The starting design is a 64-residue minibinder that rests its second helix against a putative bacterial mercury resistance operon repressor.

Target sequence: MKDLVDFRADILKALAQPTRLKIIDFLRGGERCVCEIFPAISEEQSNTSRHLSMMLSAGVLSRRKDGLKIYYAIKHPEILDVVDMVTLIVKQEISERHKLLKAV

Starting design: SLLEQQKAKFRANVEAVRRGDMPEQDEDMVVASAISTMQQLVARGEVTEEEVEEFYRFAERVVS

The two are predicted to dock like this:
Amino acid sequence: MKDLVDFRADILKALAQPTRLKIIDFLRGGERCVCEIFPAISEEQSNTSRHLSMMLSAGVLSRRKDGLKIYYAIKHPEILDVVDMVTLIVKQEISERHKLLKAV
Amino acid sequence: SLLEQQKAKFRANVEAVRRGDMPEQDEDMVVASAISTMQQLVARGEVTEEEVEEFYRFAERVVS
């Protein structure tokens, strides 16, 4: 039986990949057709499709079908808050390193 | 031909999904990926609009 710690880890693992973070950024404005996602992500379509599948399985993304088109969206808007907090941490780390280099 | 190459690739991918050889994929995504490829090819002038329409009819027959 999976507990809350394991579920939290699963969500974080699903986000912990550069291509998946780029997909999140592309989807920030709302759902997008796979036909838009593939050209926007500079990876082979099979690799991007694999990432989408992993994010779907983890509950990060949702998917709907309309005829032959497949659309993906961020399932929980709170995912954006998580990613934004990570971005804030990264900016603070970069700023600290930049100040250190200028003092030398 | 490029059209025939794309048809062969699509059929092979559908069969692979059906066999369980691509457990992270499903037929809907195989279709969506092929459509995206065909749209890019027509935009680059490498296939005609008629060839894209023929591909769509082929794809529907394969997955039906």

At one end of this helix, binder E24, Q25, D26 and D28 make polar contacts with target S53, S49, R63 and K65, respectively. In the middle, binder M29, V31, A32 and I35 cover a largely hydrophobic surface that includes target V34, L68 and I70. Farther along, binder S33, S36, T37 and Q40 hydrogen-bond to target Q45. All structures here are computed, and every change in binding is a model's estimate of the interface, not a measurement. Substitutions are always in the binder, and each variant is compared with the template, the best design up to that point.

The first variant combines D26E and A32G. D26 forms a salt bridge with target R63, and A32 packs against target V34 and I70. The pair is predicted to strengthen binding and becomes the template. The binder shifts, with E24 taking over the bridge to R63 and M22 reaching target R50, while the new residues only graze the target. Losing the methyl group may let the helix settle differently, though neither substitution is tested alone.

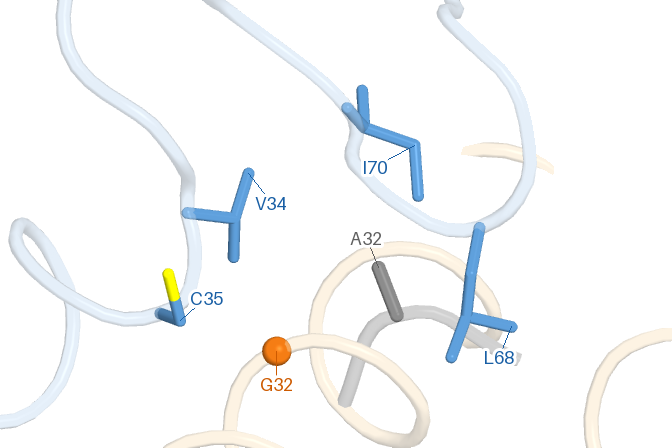
A32G beside target V34, C35, L68 and I70, with the old side chain in gray, the new in orange and target residues in blue. Only one of the repeated predictions is pictured each time, with dashes for its possible hydrogen bonds; the text counts only contacts that most of the models share.

Q25E and I35L follow. Q25 now lies against target S49 and S53, and I35 against target C35, L68 and K69. This variant's predicted affinity sinks below the template's. E25 adds a hydrogen bond to S53, but L35 retains only L68. Leucine's different branching may fit less well, although the new charge could also contribute.

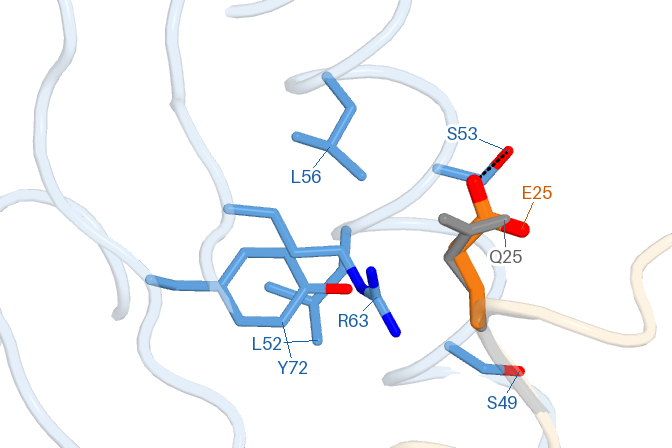
Q25E with target S49, S53 and R63.

I35V alone shortens the side chain that touches target C35, L68 and K69. The computed verdict is worse. V35 reaches only C35, suggesting that isoleucine's extra carbon is needed to span the distance to L68 and K69.

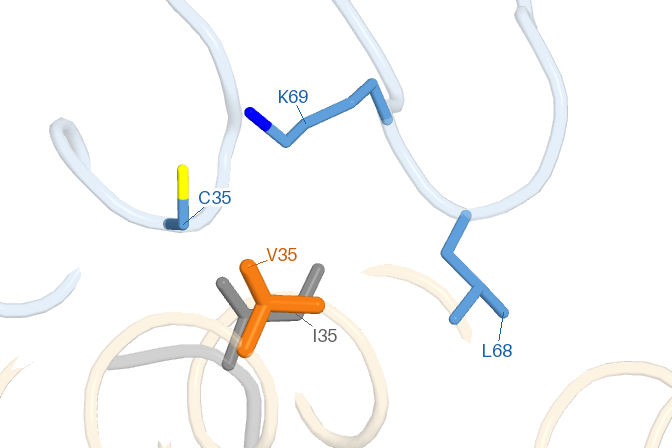
I35V with target C35, L68 and K69.

Q25L and G32L place leucines where glutamine meets target S49 and S53 and where glycine skims target V34 and C35. Together they are predicted to weaken binding greatly, and the model cannot place the binder reliably. Leucine may be too large for the space at position 32, or too nonpolar beside the serines.

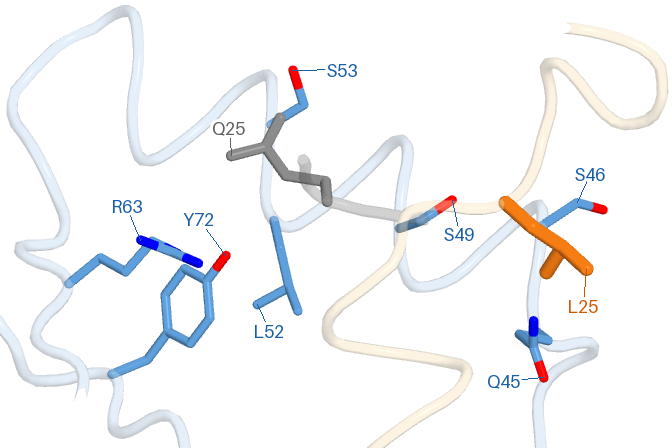
Q25L, overlaid on the template's pose, with target S49, L52 and S53.

Next come V30T and A59R. V30 hardly touches target Q45, while A59, in the third helix, packs against target L68. Modelled affinity falls far below the template's, and the binding mode becomes uncertain. A long, charged arginine seems ill suited to a close contact with leucine, but the threonine may share the blame.

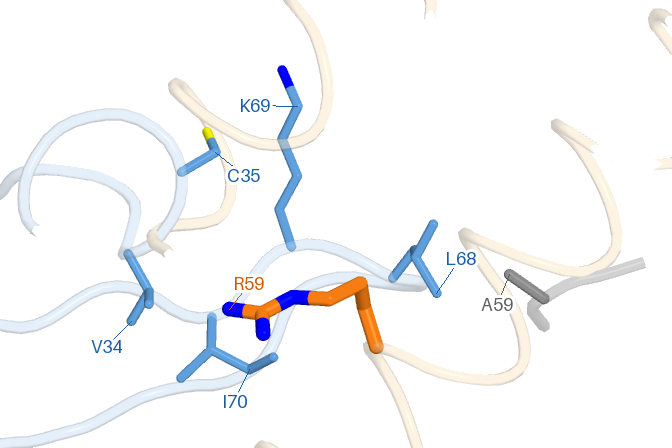
A59R, overlaid on the template's pose, with target L68, K69 and I70.

E24P and V31I alter the residue bridging to target R63 and one that packs against target L68 and I70. The prediction is better, and both are carried forward. P24 makes no lasting target contact, I31 keeps valine's partners, E26 gains a hydrogen bond to target S49, and M22 leaves R50. Isoleucine may fill the hydrophobic surface more fully, or proline may steady the start of the helix. In this template, binder D28 pairs with R63.

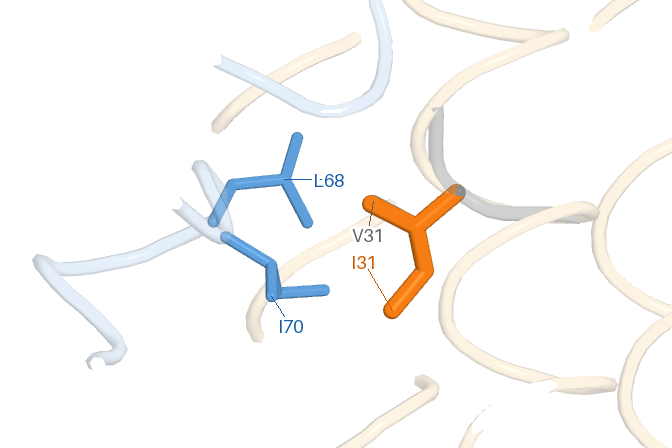
V31I with target L68 and I70.

I35K introduces a charge at the position packed against target C35 and L68. It is predicted to weaken binding sharply, leaving no dependable pose. The likely cost is that of burying an ammonium group against nonpolar side chains, close to target K69.

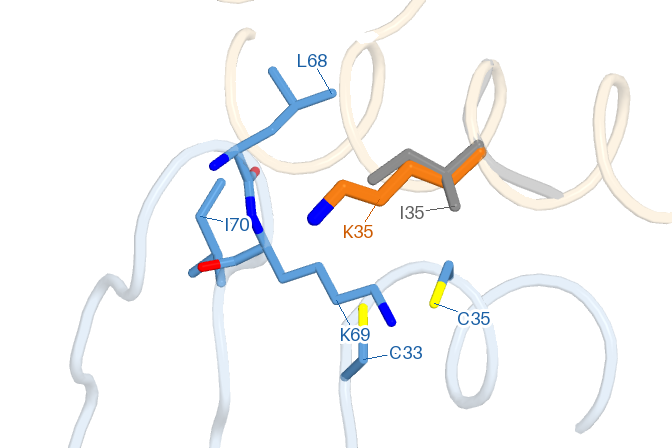
I35K, overlaid on the template's pose, with target C35, L68 and K69.

D28G is then paired with S33T. Besides its salt bridge with target R63, D28 packs on target I70 and hydrogen-bonds to target Y72; S33 rests on target F38. Expected affinity drops far below the template's, with no well-defined complex. Glycine forfeits all of the aspartate's side-chain interactions and favors helices poorly, while threonine could crowd F38.

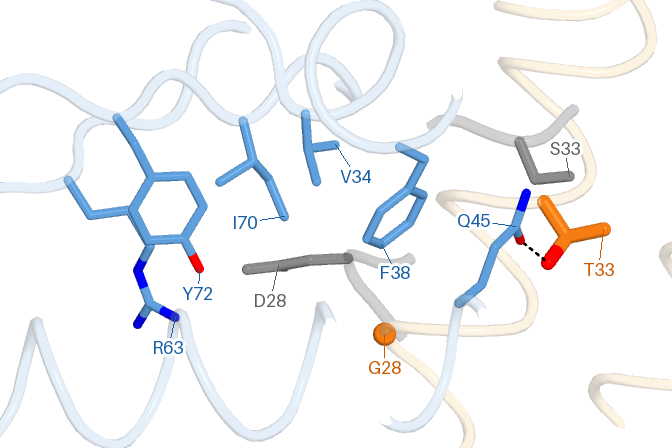
D28G and S33T with target F38, R63, I70 and Y72.

S36Y enlarges a residue that now only brushes target C35 and P39. The computed result is better, and this variant becomes the template. Y36 packs against target F38 and P39, although binder M29 loses contact with target V34. The ring probably covers a hydrophobic patch that serine is too small to reach across.

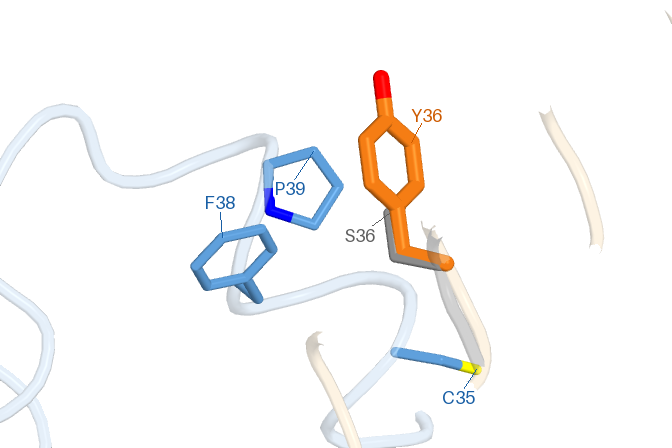
S36Y with target C35, F38 and P39.

E26R and D28T remove two acids, one hydrogen-bonded to target S49 and the other engaged with target R63, I70 and Y72. Binding is predicted to weaken greatly, and no convincing arrangement emerges. Losing the salt bridge while adding a positive charge plausibly disfavors a surface that already carries R50 and R63.

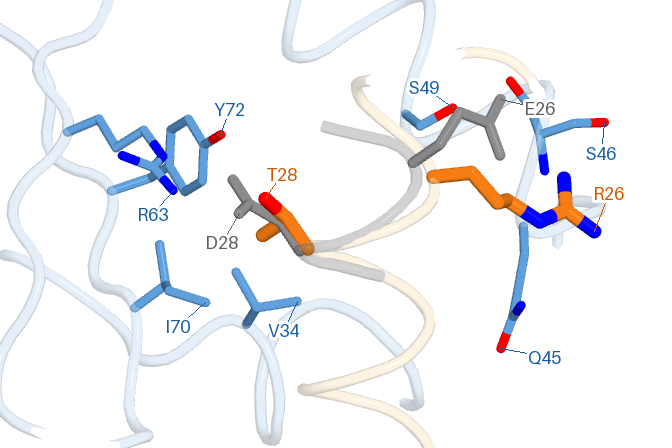
D28T and E26R, overlaid on the template's pose, with target S49, R63 and Y72.

Q25V and Y36W are tested together. In this template Q25 touches target S49, L52 and S53 and hydrogen-bonds to S53 and Y72, while Y36 covers target F38 and P39. The variant's modelled affinity falls below the template's. V25 keeps the packing without the hydrogen bonds, W36 touches only P39, and E26 loses its packing on S49. Either the missing amide or a poorer fit of the larger ring could account for the decline.

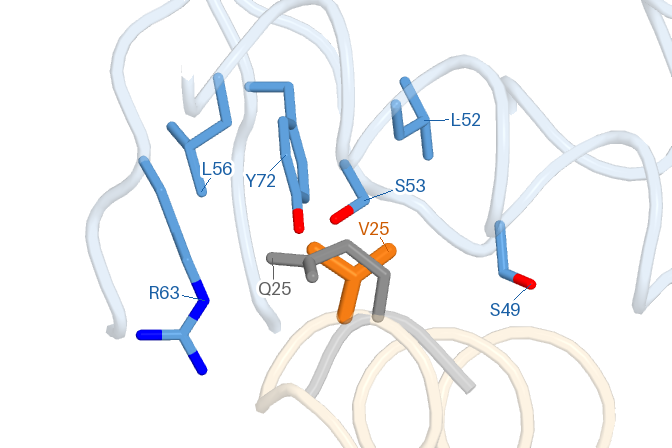
Q25V with target S49, L52, S53 and Y72.

M22R changes a loop residue with no persistent target contact, and E60Y replaces a glutamate that packs on target L68 and hydrogen-bonds to its backbone. The prediction is better, so both enter the template. R22 also makes no stable contact, whereas Y60 lies against target G67. M29 regains target V34, and Q25 gives up L52 and both hydrogen bonds. A flat ring may suit the exposed backbone of a glycine, but these contacts do not settle which substitution helps.

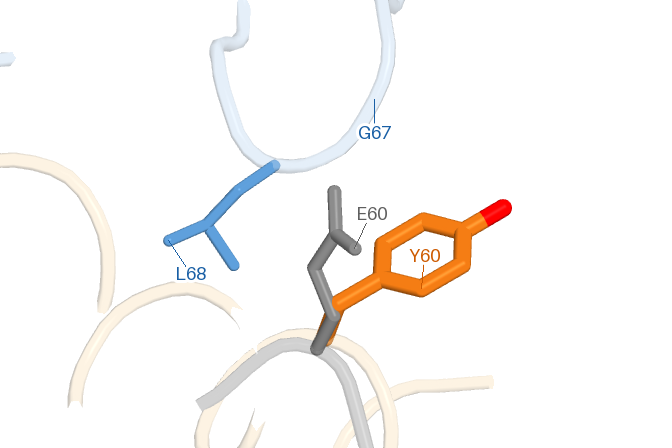
E60Y with target G67 and L68.

D28Y and Y36H replace the partner of target R63, I70 and Y72 and the ring over target F38 and P39. A large loss of binding is predicted, and the binder's position is unresolved. Tyrosine is bulky and cannot form the salt bridge, while histidine offers a smaller, more polar ring, so both may contribute.

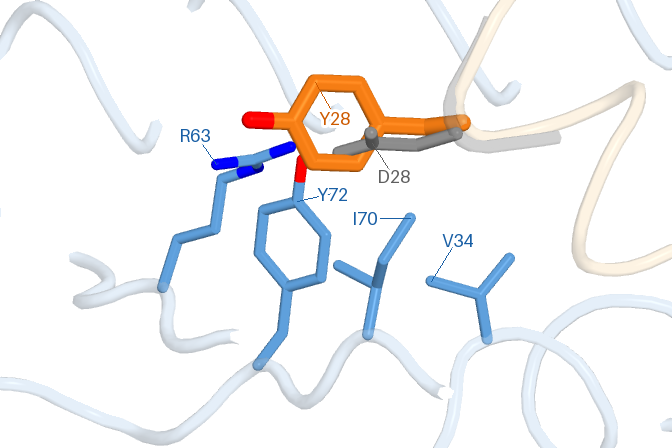
D28Y, overlaid on the template's pose, with target R63, I70 and Y72.

Q25R and Y60F alter the contacts with target S49 and S53 and with target G67, respectively. Computed affinity sinks far below the template's, without a trustworthy pose. Arginine brings a positive charge near target R50, which seems more disruptive than removing a hydroxyl, though the effects are not separated.

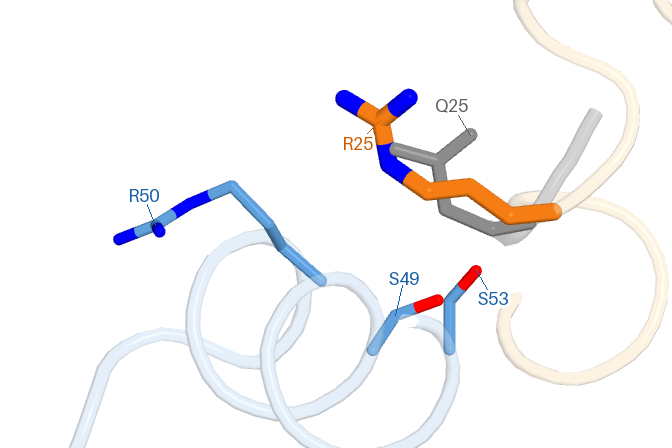
Q25R with target S49, R50 and S53.

I31Y and A59I enlarge two residues that meet at target L68, the first also touching target I70. The modelled outcome is much worse. Both new side chains keep those partners, but Y60 loses target G67. The added bulk may push the third helix away from the target's loop.

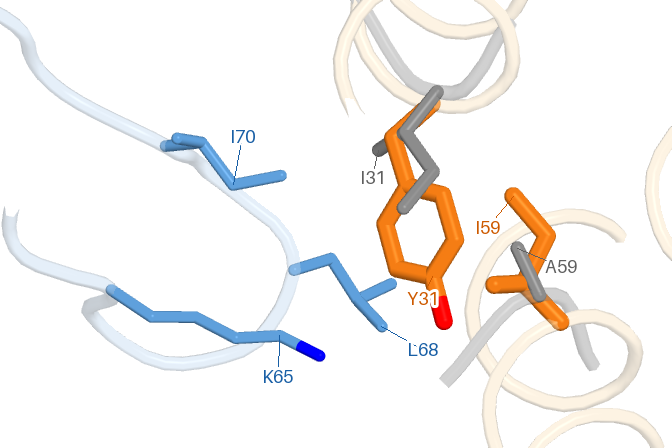
I31Y and A59I with target K65, L68 and I70.

E26A and Y56F trim residues that pack against target S46 and L68, respectively. They are predicted to weaken binding. A26 only grazes target S49, F56 stays on L68, and binder M29 exchanges target V34 for S49, while Q25 picks up L52 and Y60 picks up L68. With contacts both gained and lost the cause is unclear, though the missing glutamate is one candidate.

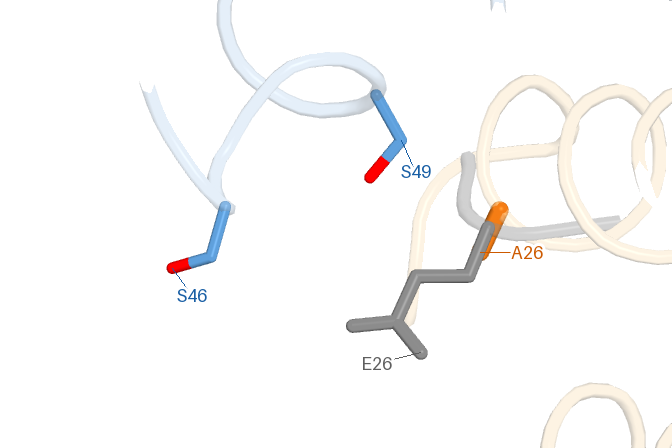
E26A with target S46 and S49.

Y36F removes the hydroxyl from the ring lying on target F38 and P39. Predicted affinity stays about level, and the template keeps its tyrosine. F36 has the same partners, which suggests that the ring supplies the benefit and the hydroxyl adds little.

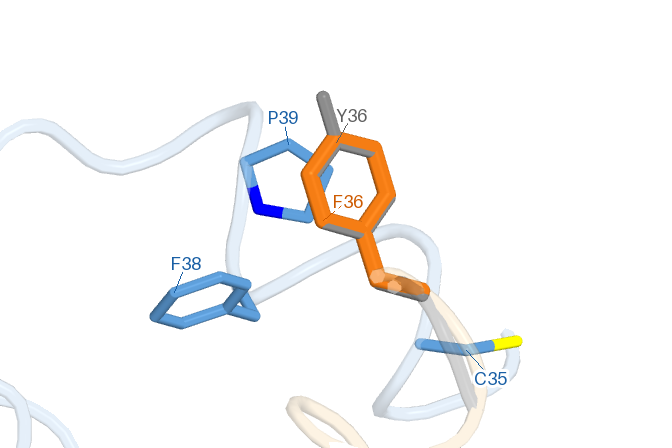
Y36F with target C35, F38 and P39.

A59L alone enlarges the alanine against target L68. The computed result is much worse. L59 still touches L68, but binder I31 loses that residue, I35 loses target K69, and Y60 moves from target G67 to L68. Leucine appears to act as a wedge, consistent with the poor predictions for the variants carrying arginine or isoleucine here.

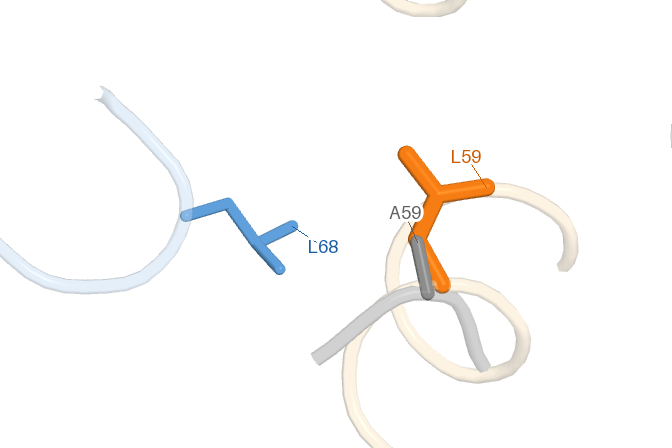
A59L with target L68.

Q25D and D28S change the glutamine against target S49 and S53 and the aspartate that engages target R63, I70 and Y72. Binding is predicted to weaken greatly, and the model finds no reliable placement. The acid introduced at position 25 evidently does not make up for the one removed at 28, perhaps because the salt bridge needs a particular geometry.

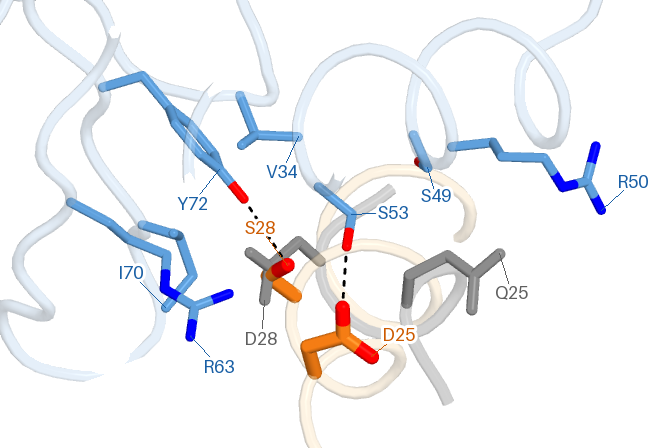
D28S and Q25D, overlaid on the template's pose, with target S49, S53, R63 and Y72.

The best design is therefore the template reached with M22R and E60Y, which also carries E24P, D26E, V31I, A32G and S36Y. Its interface is modelled with confidence, and its predicted binding is far better than that of the starting design.

Final design: SLLEQQKAKFRANVEAVRRGDRPPQEEDMVIGSAIYTMQQLVARGEVTEEEVEEFYRFAYRVVS

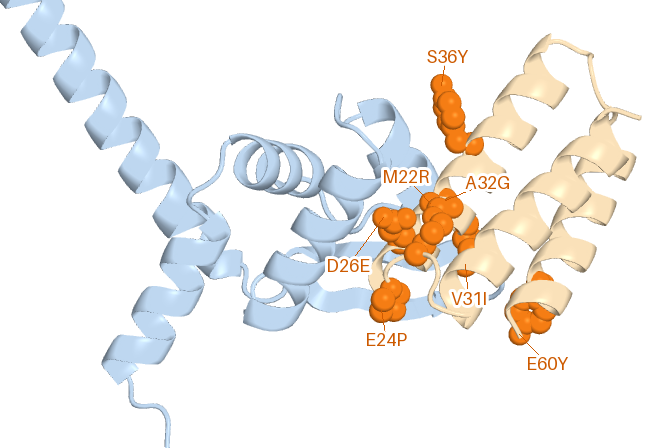
The final complex, with the target in pale blue, the binder in pale orange and side chains that differ from the start as orange spheres.

Against this target, the predictions favor closely fitted hydrophobic packing flanked by a few polar contacts. Binder I31, I35, Y56 and A59 gather around target L68, with Y60 on the neighboring G67. Position 35 does best with isoleucine, losing ground when shortened or charged, and position 59 should stay small. Position 36 calls for a six-membered aromatic ring over target F38 and P39, with tyrosine and phenylalanine serving about equally. Binder M29 and S33 also pack on F38, and glycine is the preferred residue at 32, though only on the evidence of paired substitutions.

At the polar end, the predictions favor aspartate at 28, facing target R63 and Y72, glutamine at 25 against target S49 and S53, and glutamate at 26. Every variant replacing D28 or Q25 fares worse, although each carries a second substitution. The changes to avoid are extra bulk around target L68, loss of the acid facing R63, and positive charge at binder positions 25, 26, 35 or 59.